The target is the flagellar FliJ protein.

Target sequence: MKKFEFPLERVLEIRRLHKMLAEEKLGEAQRNENAVKSRLNAAREAREEAAREMRSALSGRLDSQLMKSMMRFSESIDNEIFRHTTDLKAKSEITRKAREVAIRRTQEERALEKHRENKLREYMEAFWWEQAKALDEIGADRFLRAKER

Starting minibinder sequence: MSEQQRLLLEIFDELWSVDDRIIRRAEVSILDDDPPPGDPPRPPEPDPEEEEEDREELEEILELIEEAARQMGEEYAEVFAWFARSVRRRLR

Structure prediction before any mutation:
Amino acid sequence: MKKFEFPLERVLEIRRLHKMLAEEKLGEAQRNENAVKSRLNAAREAREEAAREMRSALSGRLDSQLMKSMMRFSESIDNEIFRHTTDLKAKSEITRKAREVAIRRTQEERALEKHRENKLREYMEAFWWEQAKALDEIGADRFLRAKER
Amino acid sequence: MSEQQRLLLEIFDELWSVDDRIIRRAEVSILDDDPPPGDPPRPPEPDPEEEEEDREELEEILELIEEAARQMGEEYAEVFAWFARSVRRRLR
Repeated sequence: MKKFEFPLERVLEIRRLHKMLAEEKLGEAQRNENAVKSRLNAAREAREEAAREMRSALSGRLDSQLMKSMMRFSESIDNEIFRHTTDLKAKSEITRKAREVAIRRTQEERALEKHRENKLREYMEAFWWEQAKALDEIGADRFLRAKER
Repeated sequence: MSEQQRLLLEIFDELWSVDDRIIRRAEVSILDDDPPPGDPPRPPEPDPEEEEEDREELEEILELIEEAARQMGEEYAEVFAWFARSVRRRLR
């Protein structure tokens, strides 16, 4: 019995490669996006701490030089949040586009993979039919002959 | 705690609340997950009506700060003046 051969095997290999490359690009985009999210969260925490420090300073002896310093620091944190928020928006769009490509490549690969599975099933049915035929030999008409297309 | 310090803290808390709301709204608008495939795109920018409401509230807080600065002693007036400058930068 001939071994199983799938005529589009090389095309399937190419689609698997395209899927893998798209998944890798999506992973890179997600890591870049997550890095910006982490920096944004750190800036938010710094902002909350700065507010606590300002409340403490306002509850004690007022010091105009300390207040100036704290306001400048708070402005720096707010600027950082703005920059990271803008960057996150850009990174999120890149992730969205990479996800669309990965989905498309996965669907393309899966469609051809299903086709290969169907061809393998047809081959295996033919193989088992030949084994059953070899055991039953001599011309008997059985329900197994109904498998002929 | 002096009555003047209490007023200063109240003004700071009001300013913080407005700022926090503005920042959180902007971040939520950007940080939300992408919509499911096929859904309409999310608006990428702040709602102009919400932005105007925030501006109006900041202007009200600025008036309170400036009035307090005129009424307080020299030490507190300087602190309120810095708050007022900070609010004015946000209104640009």

All structures and binding outcomes described here are predicted by computation, and none has been measured in a laboratory.

## Trial 1

Binder F12 rests against target A51, M54, R55 and L58, binder L31 meets target L88, and binder A26 has no stable partner. What does F12->M + A26->T + L31->Q do?

The variant is predicted to bind more weakly, so the starting design remains the incumbent, the best so far. No reliable bound structure emerges. Losing the broad aromatic ring at position 12 is a plausible cost, but the substitutions cannot be separated.

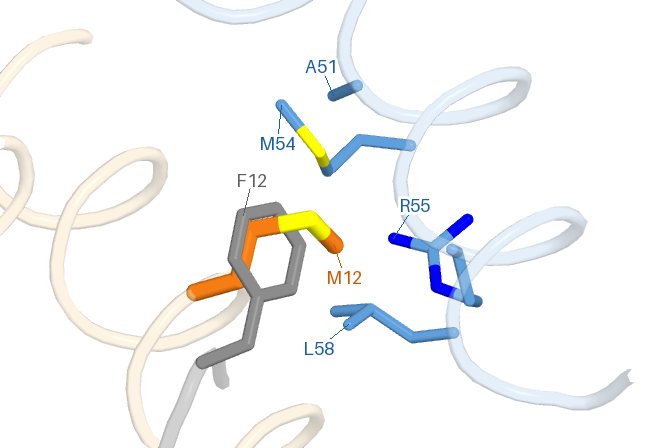
F12->M is shown near target A51, M54, R55 and L58, with the old side chain gray, the new one orange and target residues blue. Each close-up shows one of several predicted models, with close polar atoms joined by dashes; the text counts only contacts that most of the models share.

## Trial 2

Binder L8 touches target L58 and L62, beside the patch under binder F12. Binder D19 forms a salt bridge with target R47 but lies near the like-charged target D78. How does L8->M + F12->M + D19->E fare?

The calculation disfavors it and cannot place the binder with confidence. Both variants so far share F12->M, which hints that flexible methionine replaces the ring poorly, without proving it.

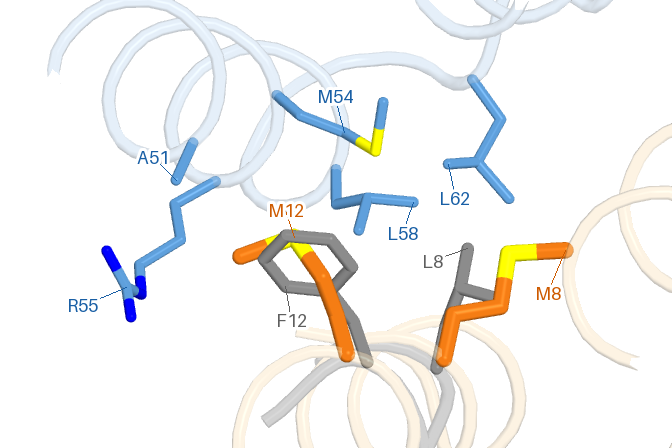
F12->M and L8->M are shown with target A51, M54, R55, L58 and L62.

## Trial 3

Binder F12 covers target A51, M54, R55 and L58. Binder D20 pairs with target R47 near E48, and binder F83, on helix 3, touches target M71. What follows from F12->Y + D20->Q + F83->M?

Predicted binding is weaker. Binder Y12 keeps only target M54 and L58, binder Q20 merely grazes target E48, and binder M83 has no lasting contact. All three sites give something up, so the cost may be shared.

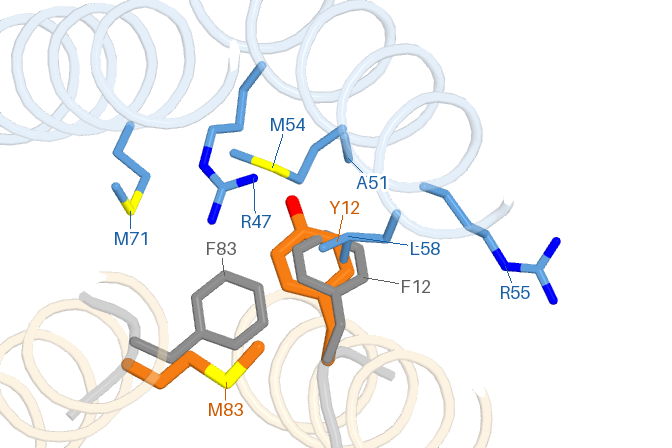
F12->Y and F83->M are shown with target R47, A51, M54, R55, L58 and M71.

## Trial 4

Binder L9 lies against target R55 and L58, binder D20 pairs with target R47, and binder E78 brushes target S64 and K68. What is the effect of L9->D + D20->E + E78->S?

This design is predicted to bind far more weakly, and its contacts cannot be assigned reliably. One suspect is the aspartate at position 9, since burying a charge against a leucine is generally costly.

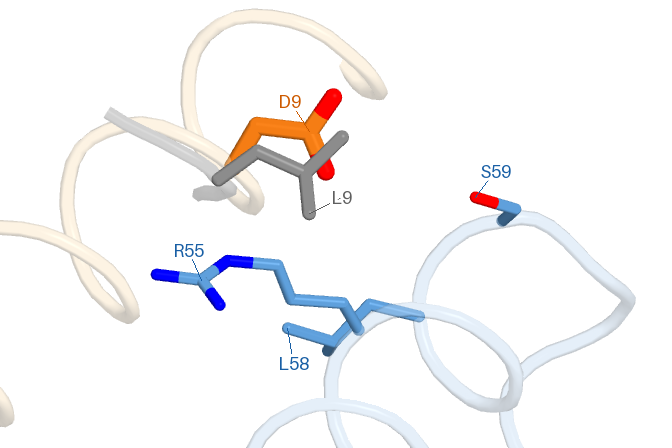
L9->D is shown with target R55, L58 and S59.

## Trial 5

Binder L8 contacts target L58 and L62, while binder V79 contacts target M67. How does enlarging both with L8->F + V79->I compare with the incumbent?

It is disfavored by the calculation, and the starting design stays. The larger side chains may crowd this hydrophobic patch, though there is no dependable model of the complex to confirm that.

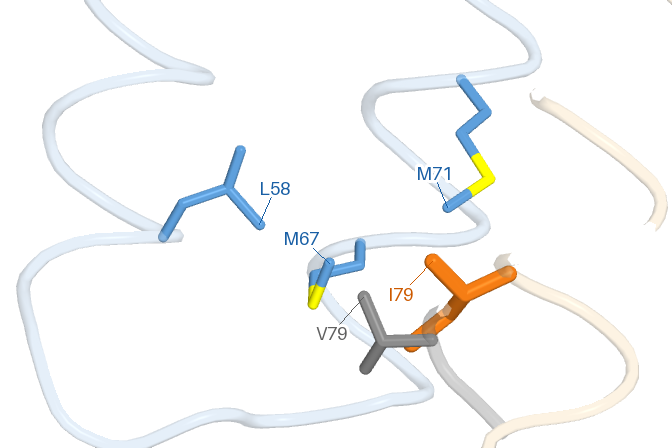
V79->I is shown with target L58, M67 and M71.

## Trial 6

On helix 1, binder E27 forms a salt bridge with target R44, and binder I30 meets target T85 and K89. On helix 3, binder W82 only skims target M71. What happens with E27->Q + I30->L + W82->F?

The variant is predicted to bind more tightly and becomes the incumbent. Binder Q27 touches target L40 and hydrogen-bonds to R44, binder L30 meets target L88 and K89, and binder F82 settles against target M54, M71, S74 and E75. Some hydrophobic contacts of binder L8, V79 and F83 are lost. The smaller ring may fit where tryptophan could not, although any of the three substitutions could contribute.

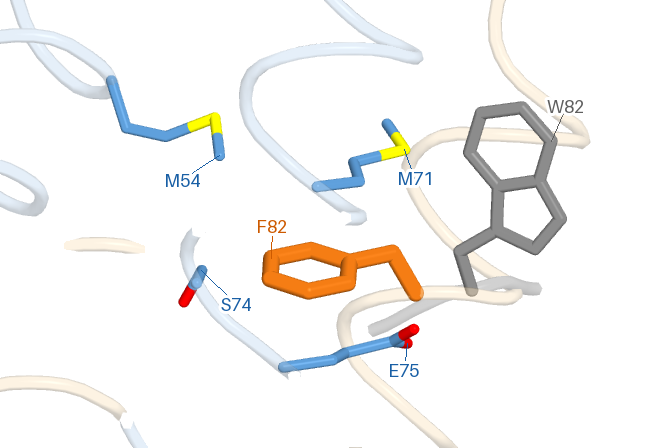
W82->F is shown with target M54, M71, S74 and E75, the old binder laid onto the new pose.

## Trial 7

Binder E78 now leans on target K68, and binder R90 pairs with target D78 while lying near the positive target R47. What does E78->A + R90->T change?

Predicted binding is about the same, and the incumbent is kept. Binder A78 just reaches target M71, and binder T90 has no steady partner. Removing the arginine takes away both an attraction and a repulsion, which may cancel.

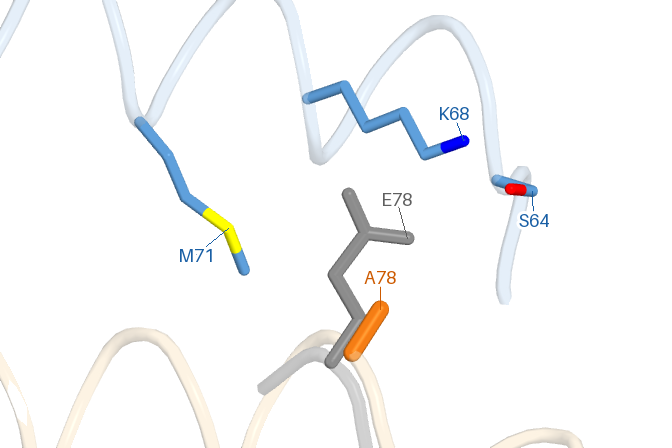
E78->A is shown with target S64, K68 and M71.

## Trial 8

Binder L9 sits against target L58 and S59, and binder V79 against target L58 and M71. How does L9->A + V79->A turn out?

The calculation disfavors the pair. Binder A9 scarcely reaches target L58, and binder A79 only grazes target M67 and M71. The salt bridge from binder D19 to target R47 also disappears. Alanine is probably too short to cover the nonpolar surface at one or both sites.

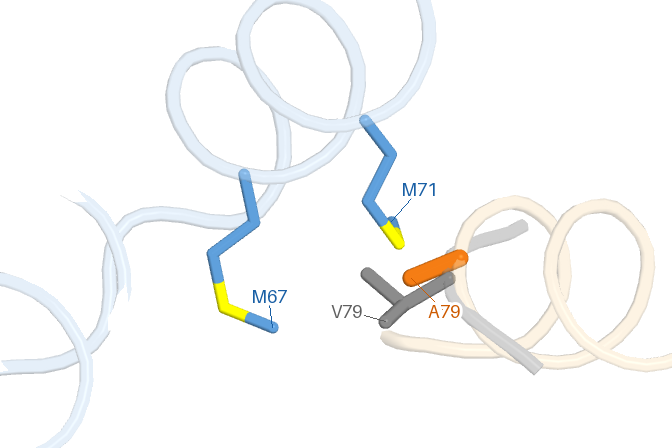
V79->A is shown with target M67 and M71, the old binder laid onto the new pose.

## Trial 9

Binder L31 touches target K37 and L40, binder E75 brushes target L62, and binder V79 meets target L58 and M71. What comes of L31->F + E75->Y + V79->M?

The design is predicted to bind more weakly. Binder F31 adds target N41 to its neighbors, binder Y75 finds no stable contact, and binder M79 lies on target L58 and M67. Binder Q5 loses a hydrogen bond to the backbone of target S59, but other contacts appear, so the interface offers no clear explanation.

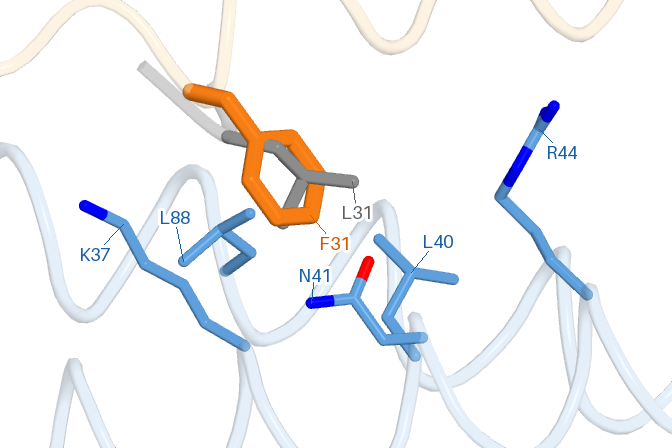
L31->F is shown with target K37, L40, N41, R44 and L88.

## Trial 10

Binder Q5 hydrogen-bonds to the backbone of target L58, S59 and G60. Binder E78 touches target K68, and binder R85 pairs with target E75. Where does Q5->N + E78->N + R85->N stand?

The calculation finds little difference, and the incumbent stays. Binder N5 still bonds to target L58 and G60, while the other two asparagines make no lasting contact. A shorter amide seems adequate at position 5, and the salt bridge from position 85 appears dispensable.

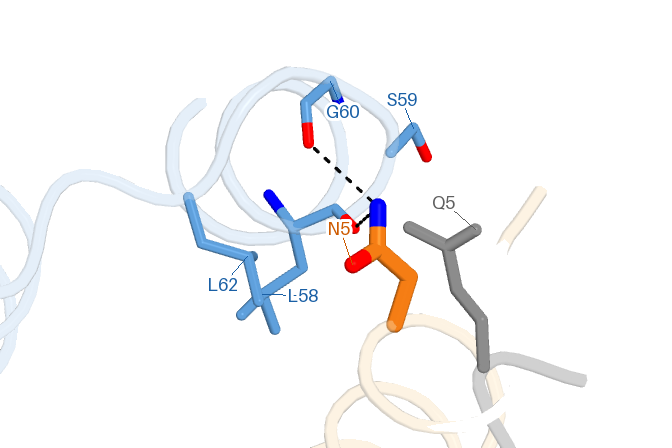
Q5->N is shown with target L58, S59, G60 and L62.

## Trial 11

Binder D19 has its salt bridge with target R47, and binder F83 only brushes target L58. What does D19->Q + F83->R do?

Predicted binding is essentially unchanged, and neither substitution is kept. Binder Q19 lightly touches target R47 and D78, binder R83 lies on target M71, and binder L8 gains target L62 and M67. The new packing may offset the lost salt bridge, or that bridge may be worth little.

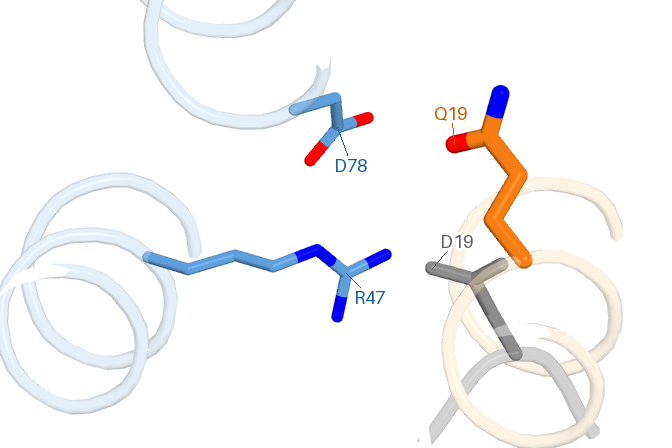
D19->Q is shown with target R47 and D78.

## Trial 12

Binder D20 pairs with target R47 close to the negative target E48, and binder F82 contacts target M54, M71, S74 and E75. How does D20->T + F82->I fare?

It is favored by the calculation and becomes the incumbent. Binder T20 hydrogen-bonds to target R47, and binder I82 rests on target M67, K68 and M71. Binder I23 gains target F82 and binder Q27 bonds to target T85, while binder D19 loses its salt bridge. Threonine plausibly holds the arginine without repelling the neighboring glutamate, though the repacking at position 82 could matter as much.

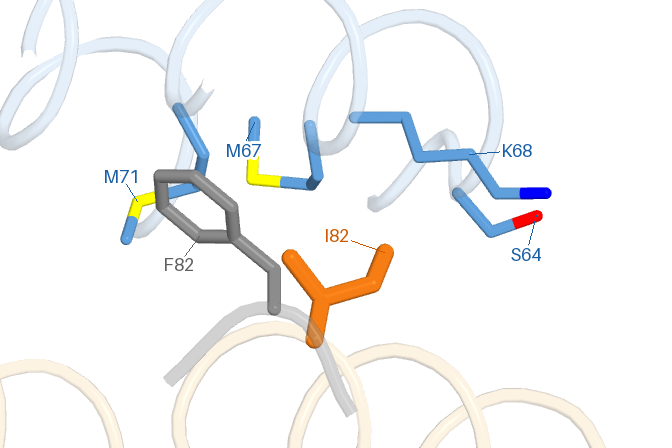
F82->I is shown with target S64, M67, K68 and M71, the old binder laid onto the new pose.

## Trial 13

Binder A26 lies just within reach of target F82, T85 and K89, and binder R89 forms a salt bridge with target E75. What results from A26->Q + R89->K?

Weaker binding is predicted. Binder Q26 has no steady partner, and binder K89 only grazes target N79. Binder I23 loses target F82, and binder S86 loses its hydrogen bond to target E75. Lysine keeps the charge but may lack the reach of arginine's forked tip, and glutamine may fit poorly where alanine sat.

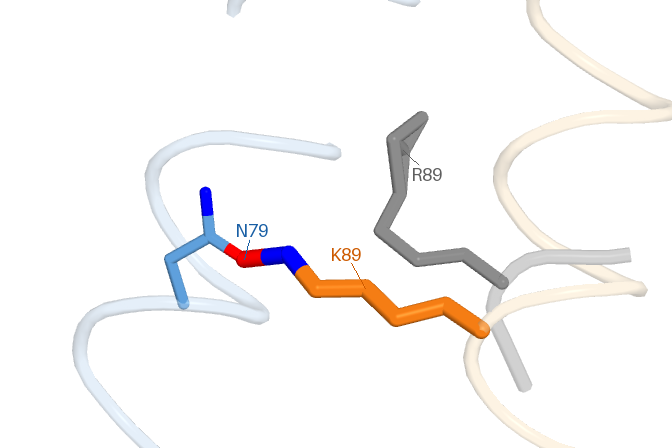
R89->K is shown with target N79, the old binder laid onto the new pose.

## Trial 14

Binder T20 hydrogen-bonds to target R47, and binder I23 nestles among target R47, I81 and F82. What is the effect of T20->S + I23->M?

The variant is predicted to bind far more weakly. Binder S20 keeps the hydrogen bond, and binder M23 keeps target R47 and I81 but loses F82. Elsewhere, helix 3 loses contacts with target S64 and E75, and binder R42 approaches the like-charged target R96. The stiff, beta-branched shapes of threonine and isoleucine may matter, but these modest contact changes do not fully explain so large a drop.

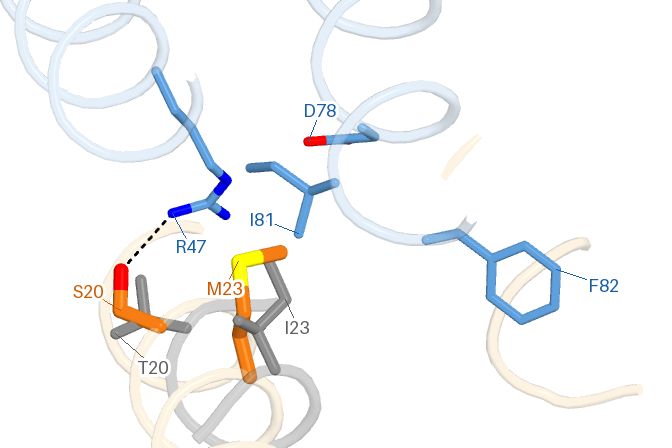
I23->M and T20->S are shown with target R47, D78, I81 and F82.

## Trial 15

Binder L9 touches target R55 and L58, binder F12 covers target A51, M54, R55 and L58, and binder P40 sits in a loop without stable target contact. How does L9->H + F12->Y + P40->S compare?

It comes out about level in the calculation, so the incumbent remains. Binder H9 keeps both neighbors and adds a hydrogen bond to target S59, binder Y12 loses only target A51, and binder S40 stays unengaged. Both rings seem to preserve enough packing. The setback in trial 3 may therefore owe more to its other substitutions than to tyrosine.

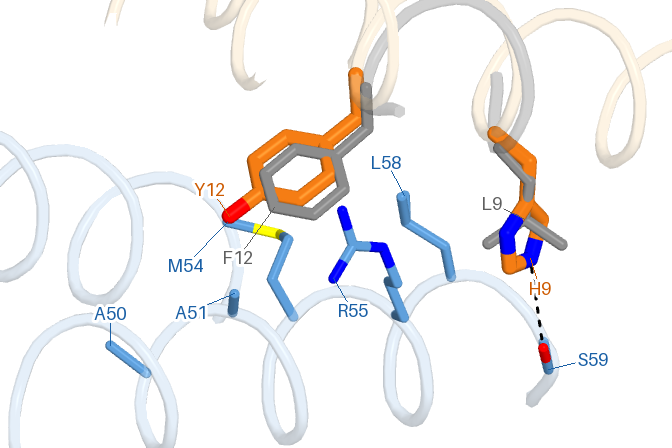
F12->Y and L9->H are shown with target A50, A51, M54, R55, L58 and S59.

## Trial 16

Binder L30 contacts target T85, L88 and K89, and binder S86 hydrogen-bonds to target E75. What happens with L30->V + S86->G?

The design is predicted to bind more tightly, and both substitutions are carried forward. Binder V30 keeps target L88 and K89, while binder G86 hardly touches target E75. Binder R89 now lies against target R72 despite their like charges, and binder I82 loses target M71. Smaller side chains might let the helices settle differently, but the contacts do not account for the gain.

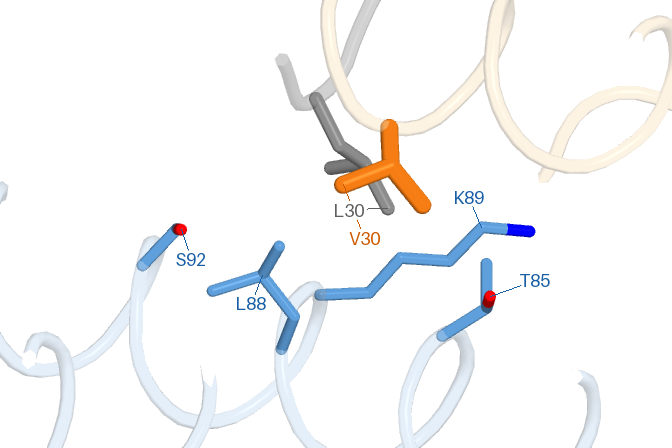
L30->V is shown with target T85, L88, K89 and S92.

## Trial 17

Binder Q5 bonds to the backbone of target L58 and G60, binder I23 sits among target R47, D78, I81 and F82, and binder V30 meets target L88 and K89. What does Q5->R + I23->Y + V30->I do?

The calculation strongly disfavors it, and the binder shifts on the target. Binder R5 keeps the backbone bonds, but binder Y23 has no stable contact, binder I30 keeps only target L88, and binder T20 loses its bond to target R47. Tyrosine is probably too bulky for this site. Both variants that replace I23 suffer large predicted losses, though neither changes it alone.

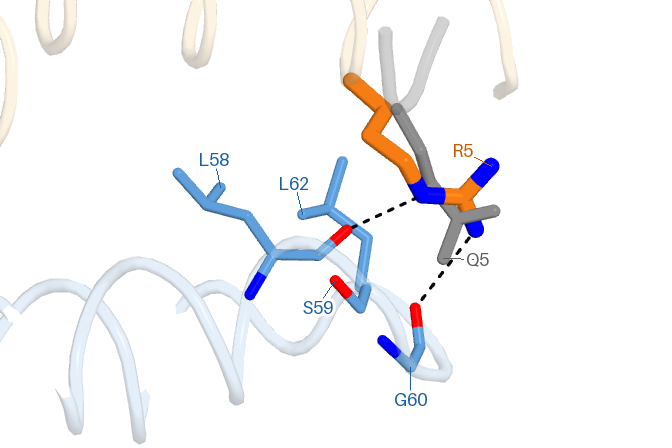
Q5->R is shown with target L58, S59, G60 and L62.

## What the predictions favor

The best design is that of trial 16, which is predicted to bind far more tightly than the start and differs from it by D20->T + E27->Q + I30->V + W82->I + S86->G.

Final sequence: MSEQQRLLLEIFDELWSVDTRIIRRAQVSVLDDDPPPGDPPRPPEPDPEEEEEDREELEEILELIEEAARQMGEEYAEVFAIFARGVRRRLR

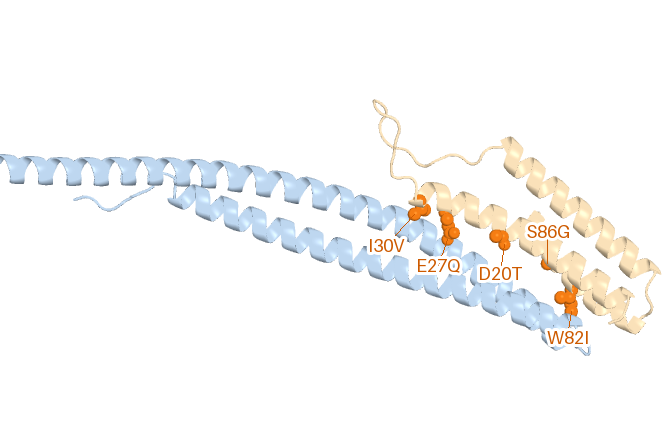
The final complex is shown with the target pale blue, the binder pale orange and the side chains that differ from the start as orange spheres.

Because every trial combines substitutions, preferences at single positions are inferences. Along binder helix 1, the predictions favor an amide at 5 for the target backbone at L58 and G60, leucine at 8, leucine or histidine at 9, and an aromatic ring at 12 over target M54, R55 and L58. Binder D13 and W16 also line the interface but are never varied. Further along, the favored combination is neutral threonine at 20 for target R47, isoleucine at 23 against target I81 and F82, glutamine at 27 by target T85, and compact valine at 30 on target L88 and K89.

On binder helix 3, the predictions favor medium-sized hydrophobic side chains, valine at 79 and isoleucine at 82, around target M67, together with glycine at 86 and arginine at 89 for target E75. The charges at binder positions 19, 78, 85 and 90 appear less important.

The changes to avoid, judging by the disfavored designs, are methionine or tyrosine at binder position 23, aspartate or alanine at 9, methionine at 12, lysine at 89, and replacements for L8 or V79.